The target is a bacterial glutaredoxin, a small thiol-disulfide redox protein. Its sequence is: MAANIEIYTWSTCPFCIRAKALLDKKQAEYQEYTIDGDDVEREKMAKRANGRRSLPQIFIKDQHIGGCDDLYELEDQGKLDQLLEV

The site spans helices, a strand edge and nearby loops, and the binder is an antibody Fv. The starting design is: VH: QVQLVESGGGVVRPGRSLRLSCAASGFDVGGYKMNWVRQAPGKGLEWVAYISDDIGLIYYRDSVKGRFTISRDDSKNTLYLQMNSLRTEDTAVYYCARRDVIETPFGDDFSVMGVWGLGTTVTVSS VL: DIVMTQSPLSLSVTPGEPASISCRSSQSLVNSLGYNKLDWYLQKPGHSPQLLIYLASIRYSGVPDRFSGSGSGTEYTLKISRVEAEDVGVYYCMQSRSASRTFGQGTKLEIK

Here is the predicted structure of the unmutated complex.
């Protein structure tokens, strides 16, 4: 059972790499939007991300998770696996 | 002009209930992780409860779990703490606090309790 | 719960002199990204708490550079290089490593 996962990234962003590494470790399939220099896409992201413009921004089941720190906080608290299930 | 204003405190006997409100202005409460923190008279700060922004995660300190319920109403832009089965040790000033998102130079973010309300006083005595 | 222990519990400092407050945790505050999940707050008399330092060592916006934080793992320190009258209040460390956030007991700083 797999949840819909979306991640917005910049190609050179270390925290984007770390966030993807955690999702990969979970064997999760995600849609990545690499948006380097694309202000239109960044603004679209920000509307979904409660105004946050930082990268990465992660969505699971259309719910805003937050950035890399937020994703790892969920993992550290033992809550990420259940969010990744449908 | 970001502001948090708590209300609903008062004097009640043990076993009774109170509902605290935290009215937010200058931002949408639904977009932020929110906390309740309390401070007993002459004592230090004590975290009480947390509610996440979109994903609905809620945590409580053990001593209030099962008695207190954190919630929010986005249409009223208000955070709530329903306090049931109150005990004398629940006597405190209750603050609501917003976790601010701080963007790093590398474009990631971290969240900290950056905006605090003025507090509302709850006294539980017989 | 992670127990946070501050020392000293009270300080009396001559203006212009340094102050140092320590905070010890019952287990490591390092998260899986390698960050020290330790924040410092000041509660001035009659006011709500205000953030000073986050992630052990990073000053929050608007905090004077006389405040600095250091430490890792289970031991952390807040330093004030030159205490001013406006620094009076109670200082708290708080861990955010676990879902159940906990504060230290507080350190009251007074001017003498």
């Amino acid at each position: 059972m797999a949840a819909n996962i979306e991640i917005y990234t910049w190609s050179t962003c270390p925290f984007c790499i770390r966030a993807k590494a955690l999702l990969d470790k979970k064997q999760a399939e995600y849609q990545e939007y690499t948006i380097d220099g694309d202000d239109v896409e960044r603004e679209k992201m920000a509307k979904r991300a409660n105004g946050r413009r930082s990268l990465p921004q992660i969505f699971i089941k259309d719910q805003h998770i937050g950035g890399c720190d937020d994703l790892y906080e969920l993992e550290d608290q033992g809550k990420l696996d259940q969010l990744l299930e449908v | 002009q970001v502001q948090l204003v708590e209300s609903g405190g008062g004097v009640v006997r043990p076993g009774r209930s109170l509902r605290l409100s935290c009215a937010a202005s200058g931002f949408d409460v639904g977009g932020y992780k929110m906390n309740w923190v309390r401070q007993a008279p002459g004592k230090g700060l004590e975290w009480v409860a947390y509610i996440s922004d979109d994903i609905g995660l809620i945590y409580y300190r053990d001593s209030v779990k099962g008695r207190f319920t954190i919630s929010r109403d986005d249409s009223k832009n208000t955070l709530y703490l329903q306090m049931n089965s109150l005990r004398t040790e629940d006597t405190a000033v209750y603050y609501c606090a917003r976790r601010d998102v701080i963007e790093t130079p590398f474009g990631d973010d971290f969240s900290v309790m950056g905006v605090w309300g003025l507090g509302t006083t709850v006294t539980v005595s017989s | 719960d992670i127990v946070m222990t501050q020392s000293p519990l009270s300080l009396s400092v001559t203006p212009g002199e340094p102050a140092s407050i320590s905070c010890r945790s019952s287990q490591s505050l390092v998260n899986s990204l390698g960050y020290n999940k330790l924040d410092w707050y000041l509660q001035k008399p009659g006011h709500s708490p205000q953030l000073l330092i986050y992630l052990a060592s990073i000053r929050y916006s608007g905090v004077p550079d006389r405040f600095s934080g250091s430490g890792s793992g289970t031991e952390y320190t807040l330093k004030i290089s030159r205490v001013e009258a406006e620094d009076v209040g109670v200082y708290y460390c708080m861990q955010s490593r676990s879902a159940s956030r906990t504060f230290g007991q507080g350190t009251k700083l007074e001017i003498k």

Numbering is sequential along each chain. Binder residues carry a VH or VL label, and unlabelled residues belong to the target. The site has an acidic helical face (Asp69, Asp70, Glu73, Asp76), a basic loop (Arg52, Arg53), strand backbone at His64 and Ile65, and the ring of Phe15. All structures and outcomes here are computed predictions, and none comes from an assay.

Step 1 is VH D53H, which ranks better than the starting design. VH Asp53 only grazes Asn50 and His64, whereas the histidine rests against His64 and hydrogen-bonds to the backbone of His64 and Ile65. Nearby, VH Asp54 gains a hydrogen bond to Asn50, and VH Ile55 trades Leu74 for Leu83. A ring that both packs and hydrogen-bonds seems to suit this strand edge. The variant becomes the baseline.

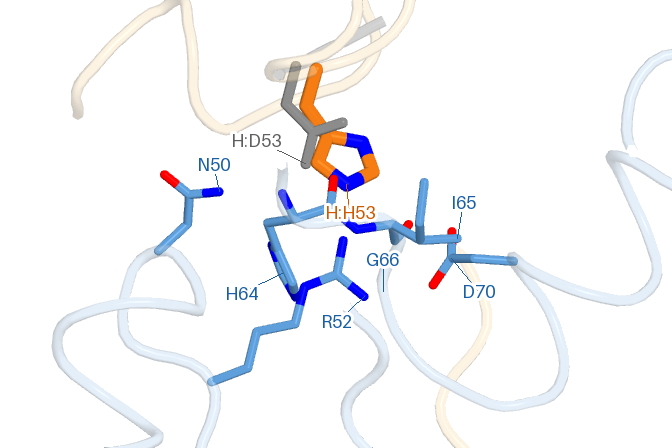
VH D53H near Asn50, His64 and Ile65, with the old side chain gray, the new one orange and target residues blue. Dashes in these pictures mark polar contacts in a single prediction; the text goes by what most predictions agree on, which may be fewer bonds.

Step 2, VH D54T, is expected to hurt. The aspartate hydrogen-bonds to Asn50 and the His64 backbone and packs against His64, while threonine merely brushes the strand. Its short, branched side chain probably cannot reach Asn50. The baseline stands.

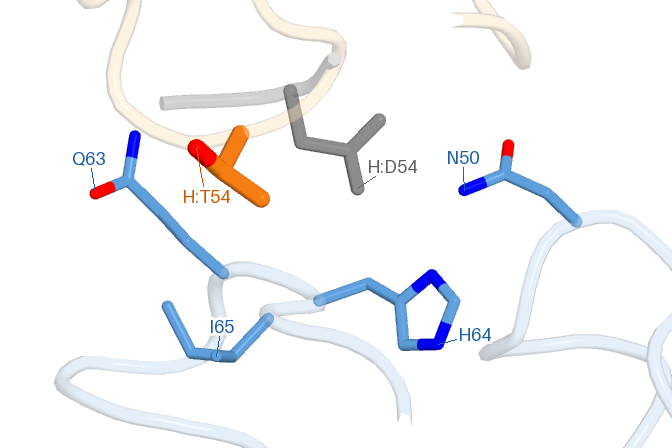
VH D54T beside Asn50, Gln63, His64 and Ile65.

Step 3 combines VH D109Y with VL N31K, and predicted affinity is far lower. In the baseline, VH Asp109 hydrogen-bonds to Ser54, and VL Asn31 lies at the fringe of Asp69 and Asp76. The variant cannot be placed reliably on the target, so there are no new contacts to interpret. Neither mutation can be blamed alone, and both are dropped.

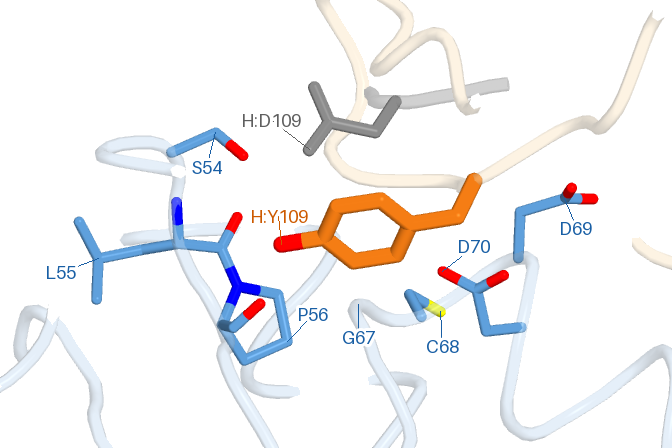
VH D109Y laid onto the baseline pose, near Ser54, Leu55 and Asp70.

Step 4, VH F106L, leaves the ranking about the same. Phenylalanine skims Phe15 and leucine sits more firmly against it, but the closer contact brings no evident benefit. VH Phe106 stays.

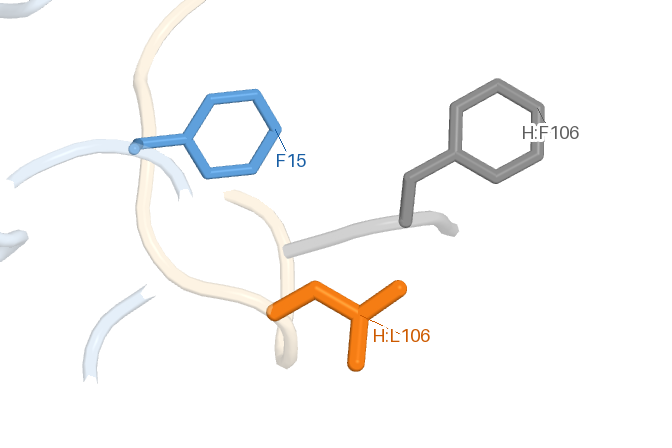
VH F106L beside Phe15, with the old binder laid onto the new pose.

In step 5, VH K33I ranks worse. Lysine forms a salt bridge with Asp70, though it also lies near the like-charged Arg52. Isoleucine has no lasting contact, and VH Leu57 leaves Lys79. New links from VH Tyr50 to Gln77 and VL Arg97 to Asp76 do not compensate, which suggests that pairing with Asp70 outweighs any repulsion from Arg52. The lysine is kept.

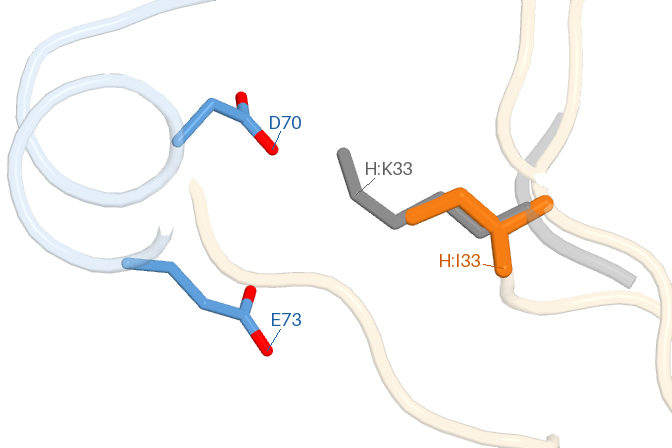
VH K33I near Asp70 and Glu73.

Step 6 makes VH D109E, with little change in predicted affinity. Glutamate keeps the Ser54 hydrogen bond and adds a salt bridge to Arg52, but also comes close to the negative Asp70. Attraction and repulsion may cancel, and the baseline retains aspartate.

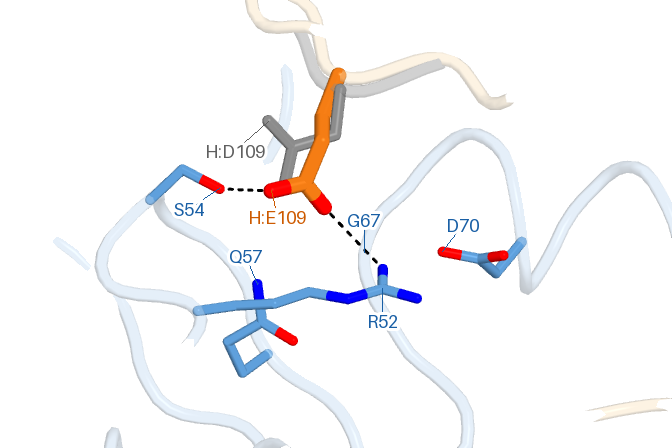
VH D109E among Arg52, Ser54, Gln57 and Asp70.

Step 7 pairs VH T104L with VH F110V and is expected to help. VH residue 104 has no stable contact in either form, and VH residue 110 lies against Asp69 in both. Elsewhere, VL Tyr35 settles against Asp69 and VL Arg97 forms a salt bridge with Asp76, while VL Ser32 loses its hydrogen bond to Asp76. The benefit may be indirect and cannot be assigned to either mutation. Both enter the baseline.

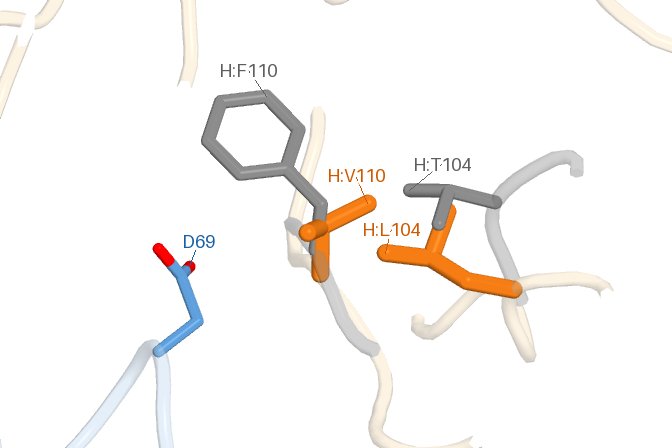
VH F110V and VH T104L, shown with Asp69.

Step 8, VL I58N, ranks about level with the baseline. Neither side chain engages the target from this CDR-L2 position. A salt bridge appears between VH Lys33 and Glu73 without shifting the ranking, and the mutation is not carried forward.

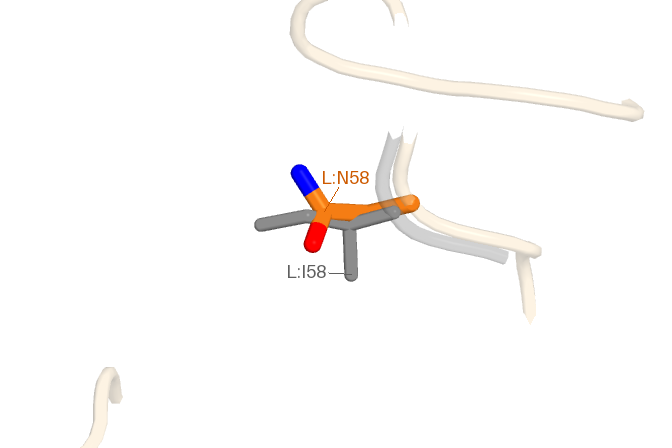
VL I58N, with no target residue close enough to draw.

With VH D54N in step 9, predicted affinity is essentially unchanged. Asparagine keeps the hydrogen bond to Asn50 but gives up the contacts with Gln63 and His64. Meanwhile VH Lys33 pairs with Glu73, and VH Asp109 packs against Arg52. Taken with the threonine variant, this suggests that reaching Asn50 matters more than carrying a charge. VH Asp54 remains.

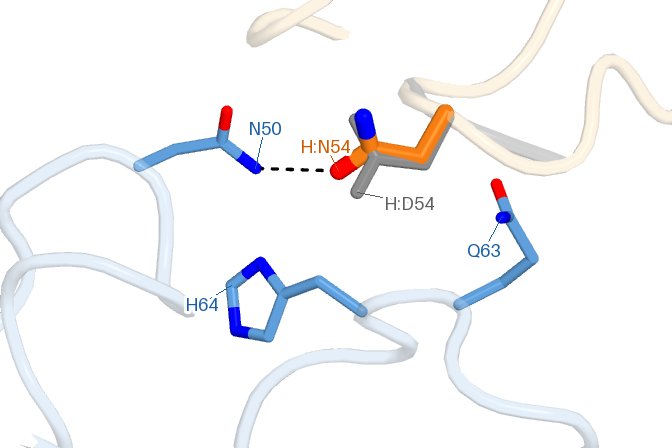
VH D54N next to Asn50, Gln63 and His64.

Step 10 is VH D109W, which ranks far worse. In the current baseline, the aspartate forms a salt bridge with Arg52 and hydrogen bonds with Ser54 and Gln57, despite Asp70 nearby. The tryptophan variant yields no trustworthy binding geometry and is dropped. Since glutamate is tolerated and the tyrosine-containing pair also fares badly, this polar niche probably cannot take a bulky aromatic ring.

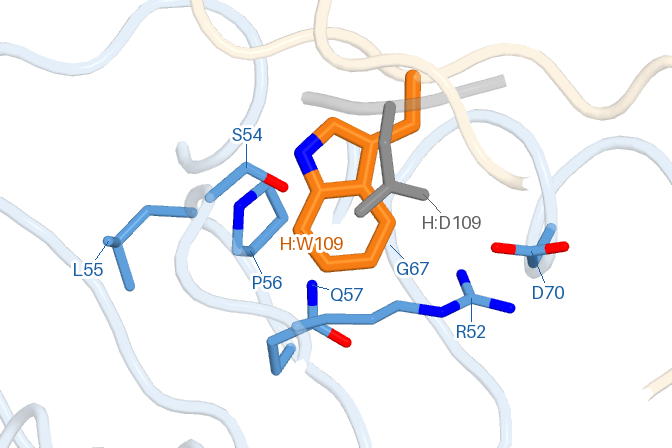
VH D109W laid onto the baseline pose, near Arg52, Ser54, Gln57 and Asp70.

In step 11, VH V101G lowers predicted affinity. Valine leans on Arg52, which glycine hardly reaches. VH Asp109 and VH Ser111 add contacts with Arg52, and VH Phe106 meets Phe15, but these do not make up the loss. Glycine probably removes useful packing and may loosen CDR-H3, so valine stays.

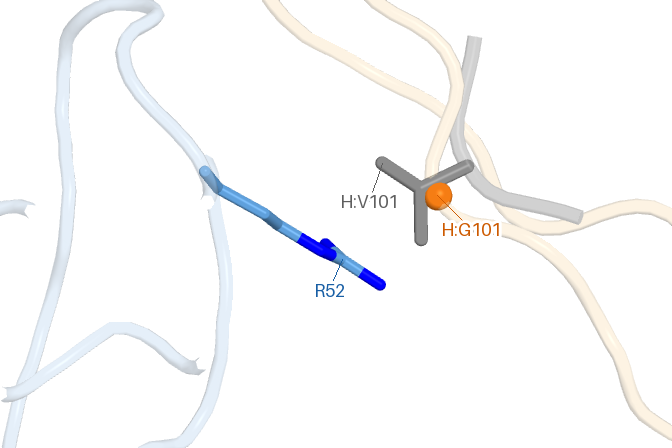
VH V101G beside Arg52.

Step 12, VH Y59F, is expected to make little difference. Both rings lie against Gln77 and Lys79, and only the hydroxyl's hydrogen bond to Gln77 disappears. That bond appears dispensable, and the baseline is unchanged.

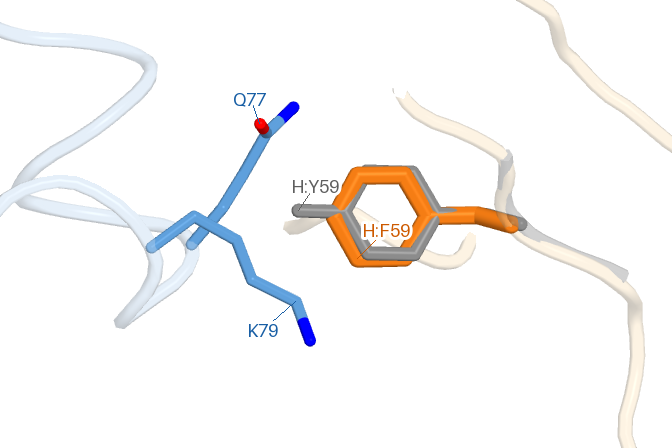
VH Y59F with Gln77 and Lys79.

Step 13 introduces VH S111Y, and the variant ranks worse. Serine is in marginal contact with Arg52, Asp69 and Asp70, whereas tyrosine packs against Asp70 and hydrogen-bonds to it. Other hydrogen bonds appear, but the salt bridges from VH Asp109 to Arg52 and VH Arg99 to Glu73 break, as does the VH Tyr59 bond to Gln77. The larger ring seems to disturb its neighbours and is not kept.

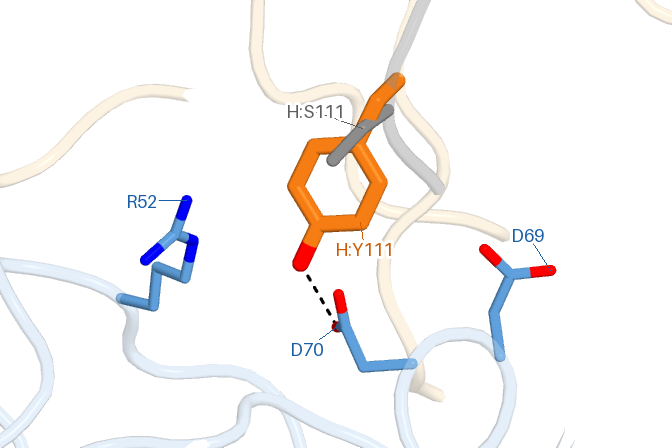
VH S111Y near Arg52, Asp69 and Asp70.

Step 14 joins VH F106N and VL N31I, which together are expected to hurt badly. VH residue 106 swaps a faint contact with Phe15 for one with Trp10. VL residue 31 leaves the edge of Asp69 and Asp76 to pack against Phe15 and Arg18. Despite some new contacts elsewhere, VH His53 and VH Asp54 lose their bonds to the backbone of Ile65 and His64, respectively. The binder may have shifted as a whole, but neither mutation is isolated. Both are discarded.

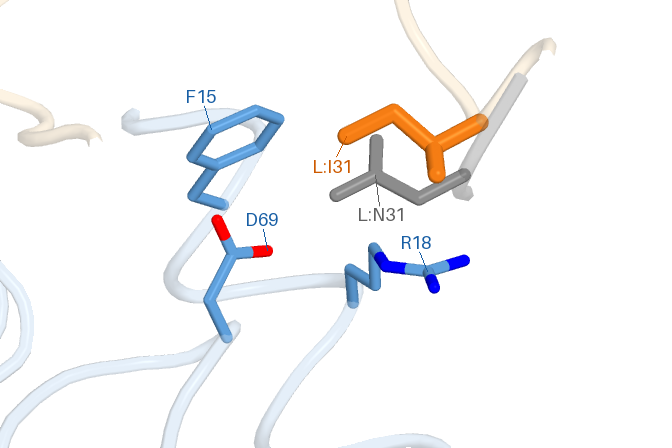
VL N31I near Phe15, Arg18 and Asp69, with the old binder laid onto the new pose.

Step 15 makes VH R99G, and predicted affinity is higher. The arginine's salt bridge with Glu73 goes, and glycine makes no lasting contact of its own. However, VH Lys33 takes up Glu73, VH Tyr50 hydrogen-bonds to Gln77, and VH Glu103 bonds to the Arg53 backbone, while VH Ile55 leaves Ile65. Removing a long, charged side chain may relieve crowding and let its neighbours fit better. This becomes the baseline.

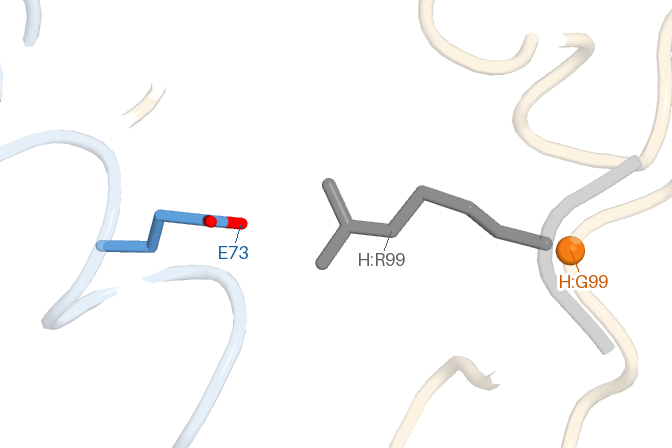
VH R99G next to Glu73.

In step 16, VH E103Q with VL N31R ranks worse. Glutamine keeps the bond to the Arg53 backbone and adds one to the Ser54 backbone. Arginine replaces a hydrogen bond to Asp69 with salt bridges to Asp69 and Asp76. These local contacts do not explain the decline. Farther away, amid some gains, VH Asp54, VH Ile55 and VH Tyr59 each lose an interaction, so the cost may lie in the overall fit. The mutations cannot be judged separately, and neither is kept.

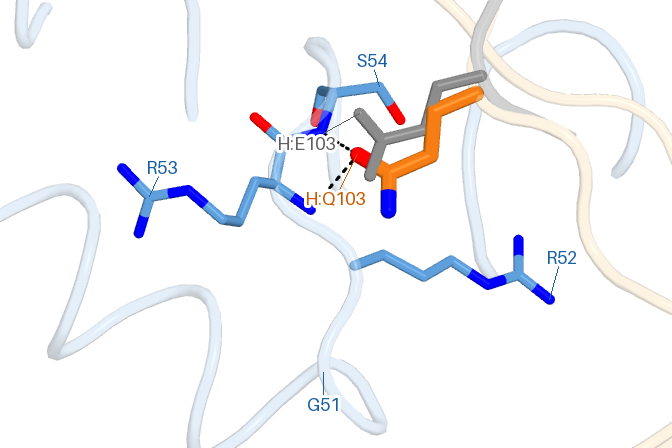
VH E103Q along Gly51, Arg52, Arg53 and Ser54.

Step 17, VL Y35F, leaves predicted affinity about where it is. Either ring packs against Phe15 and Asp69, so the hydroxyl seems unnecessary. VH Glu103 loses its contacts with Arg53, and VL Asn31 its bond to Asp69, at no evident cost. The baseline keeps tyrosine.

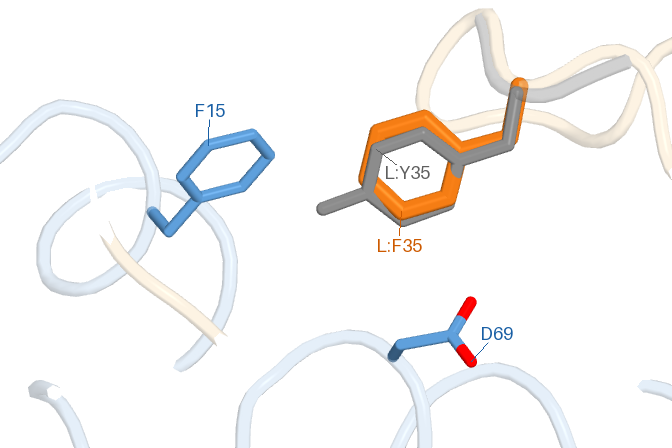
VL Y35F beside Phe15 and Asp69.

The best design overall is the baseline from step 15, carrying VH D53H, VH R99G, VH T104L and VH F110V. It ranks far better than the start, and its interface is modelled with confidence. Its sequence is: VH: QVQLVESGGGVVRPGRSLRLSCAASGFDVGGYKMNWVRQAPGKGLEWVAYISHDIGLIYYRDSVKGRFTISRDDSKNTLYLQMNSLRTEDTAVYYCARGDVIELPFGDDVSVMGVWGLGTTVTVSS VL: DIVMTQSPLSLSVTPGEPASISCRSSQSLVNSLGYNKLDWYLQKPGHSPQLLIYLASIRYSGVPDRFSGSGSGTEYTLKISRVEAEDVGVYYCMQSRSASRTFGQGTKLEIK

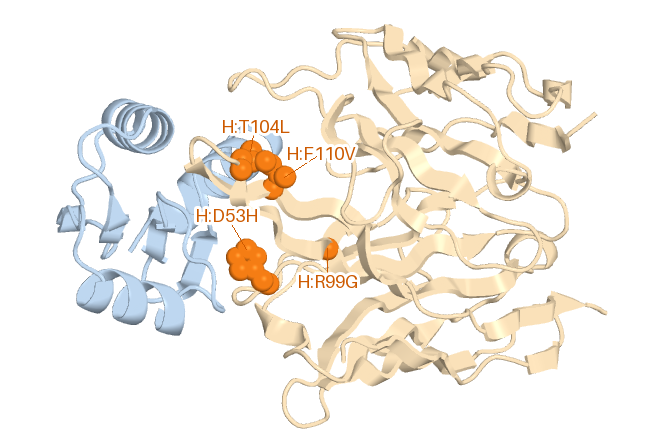
The whole final complex, with the target pale blue, the binder pale orange and side chains that differ from the start as orange spheres.

Against this target, the predictions favor a binder that matches each part of the site. At the strand edge, they favor histidine at VH 53 for backbone hydrogen bonds, and aspartate or asparagine at VH 54 to reach Asn50. The basic loop suits an acidic side chain at VH 109 and valine packing at VH 101. The acidic helix is met by positive charges from VH Lys33, VL Lys37, VL Arg97 and VL Arg101, although glycine ranks above another arginine at VH 99. Tyrosine and phenylalanine serve about equally at VH 59 and VL 35, and VH Leu104 and VH Val110 are supported only as a pair.

The predictions argue against large aromatics at VH 109 or VH 111, isoleucine at VH 33, threonine at VH 54 and glycine at VH 101. Replacing VL Asn31 deserves caution, since every such variant ranks worse, though always alongside a second mutation. A new local contact is no guarantee of a better rank, so each should be weighed against what the rest of the interface gives up.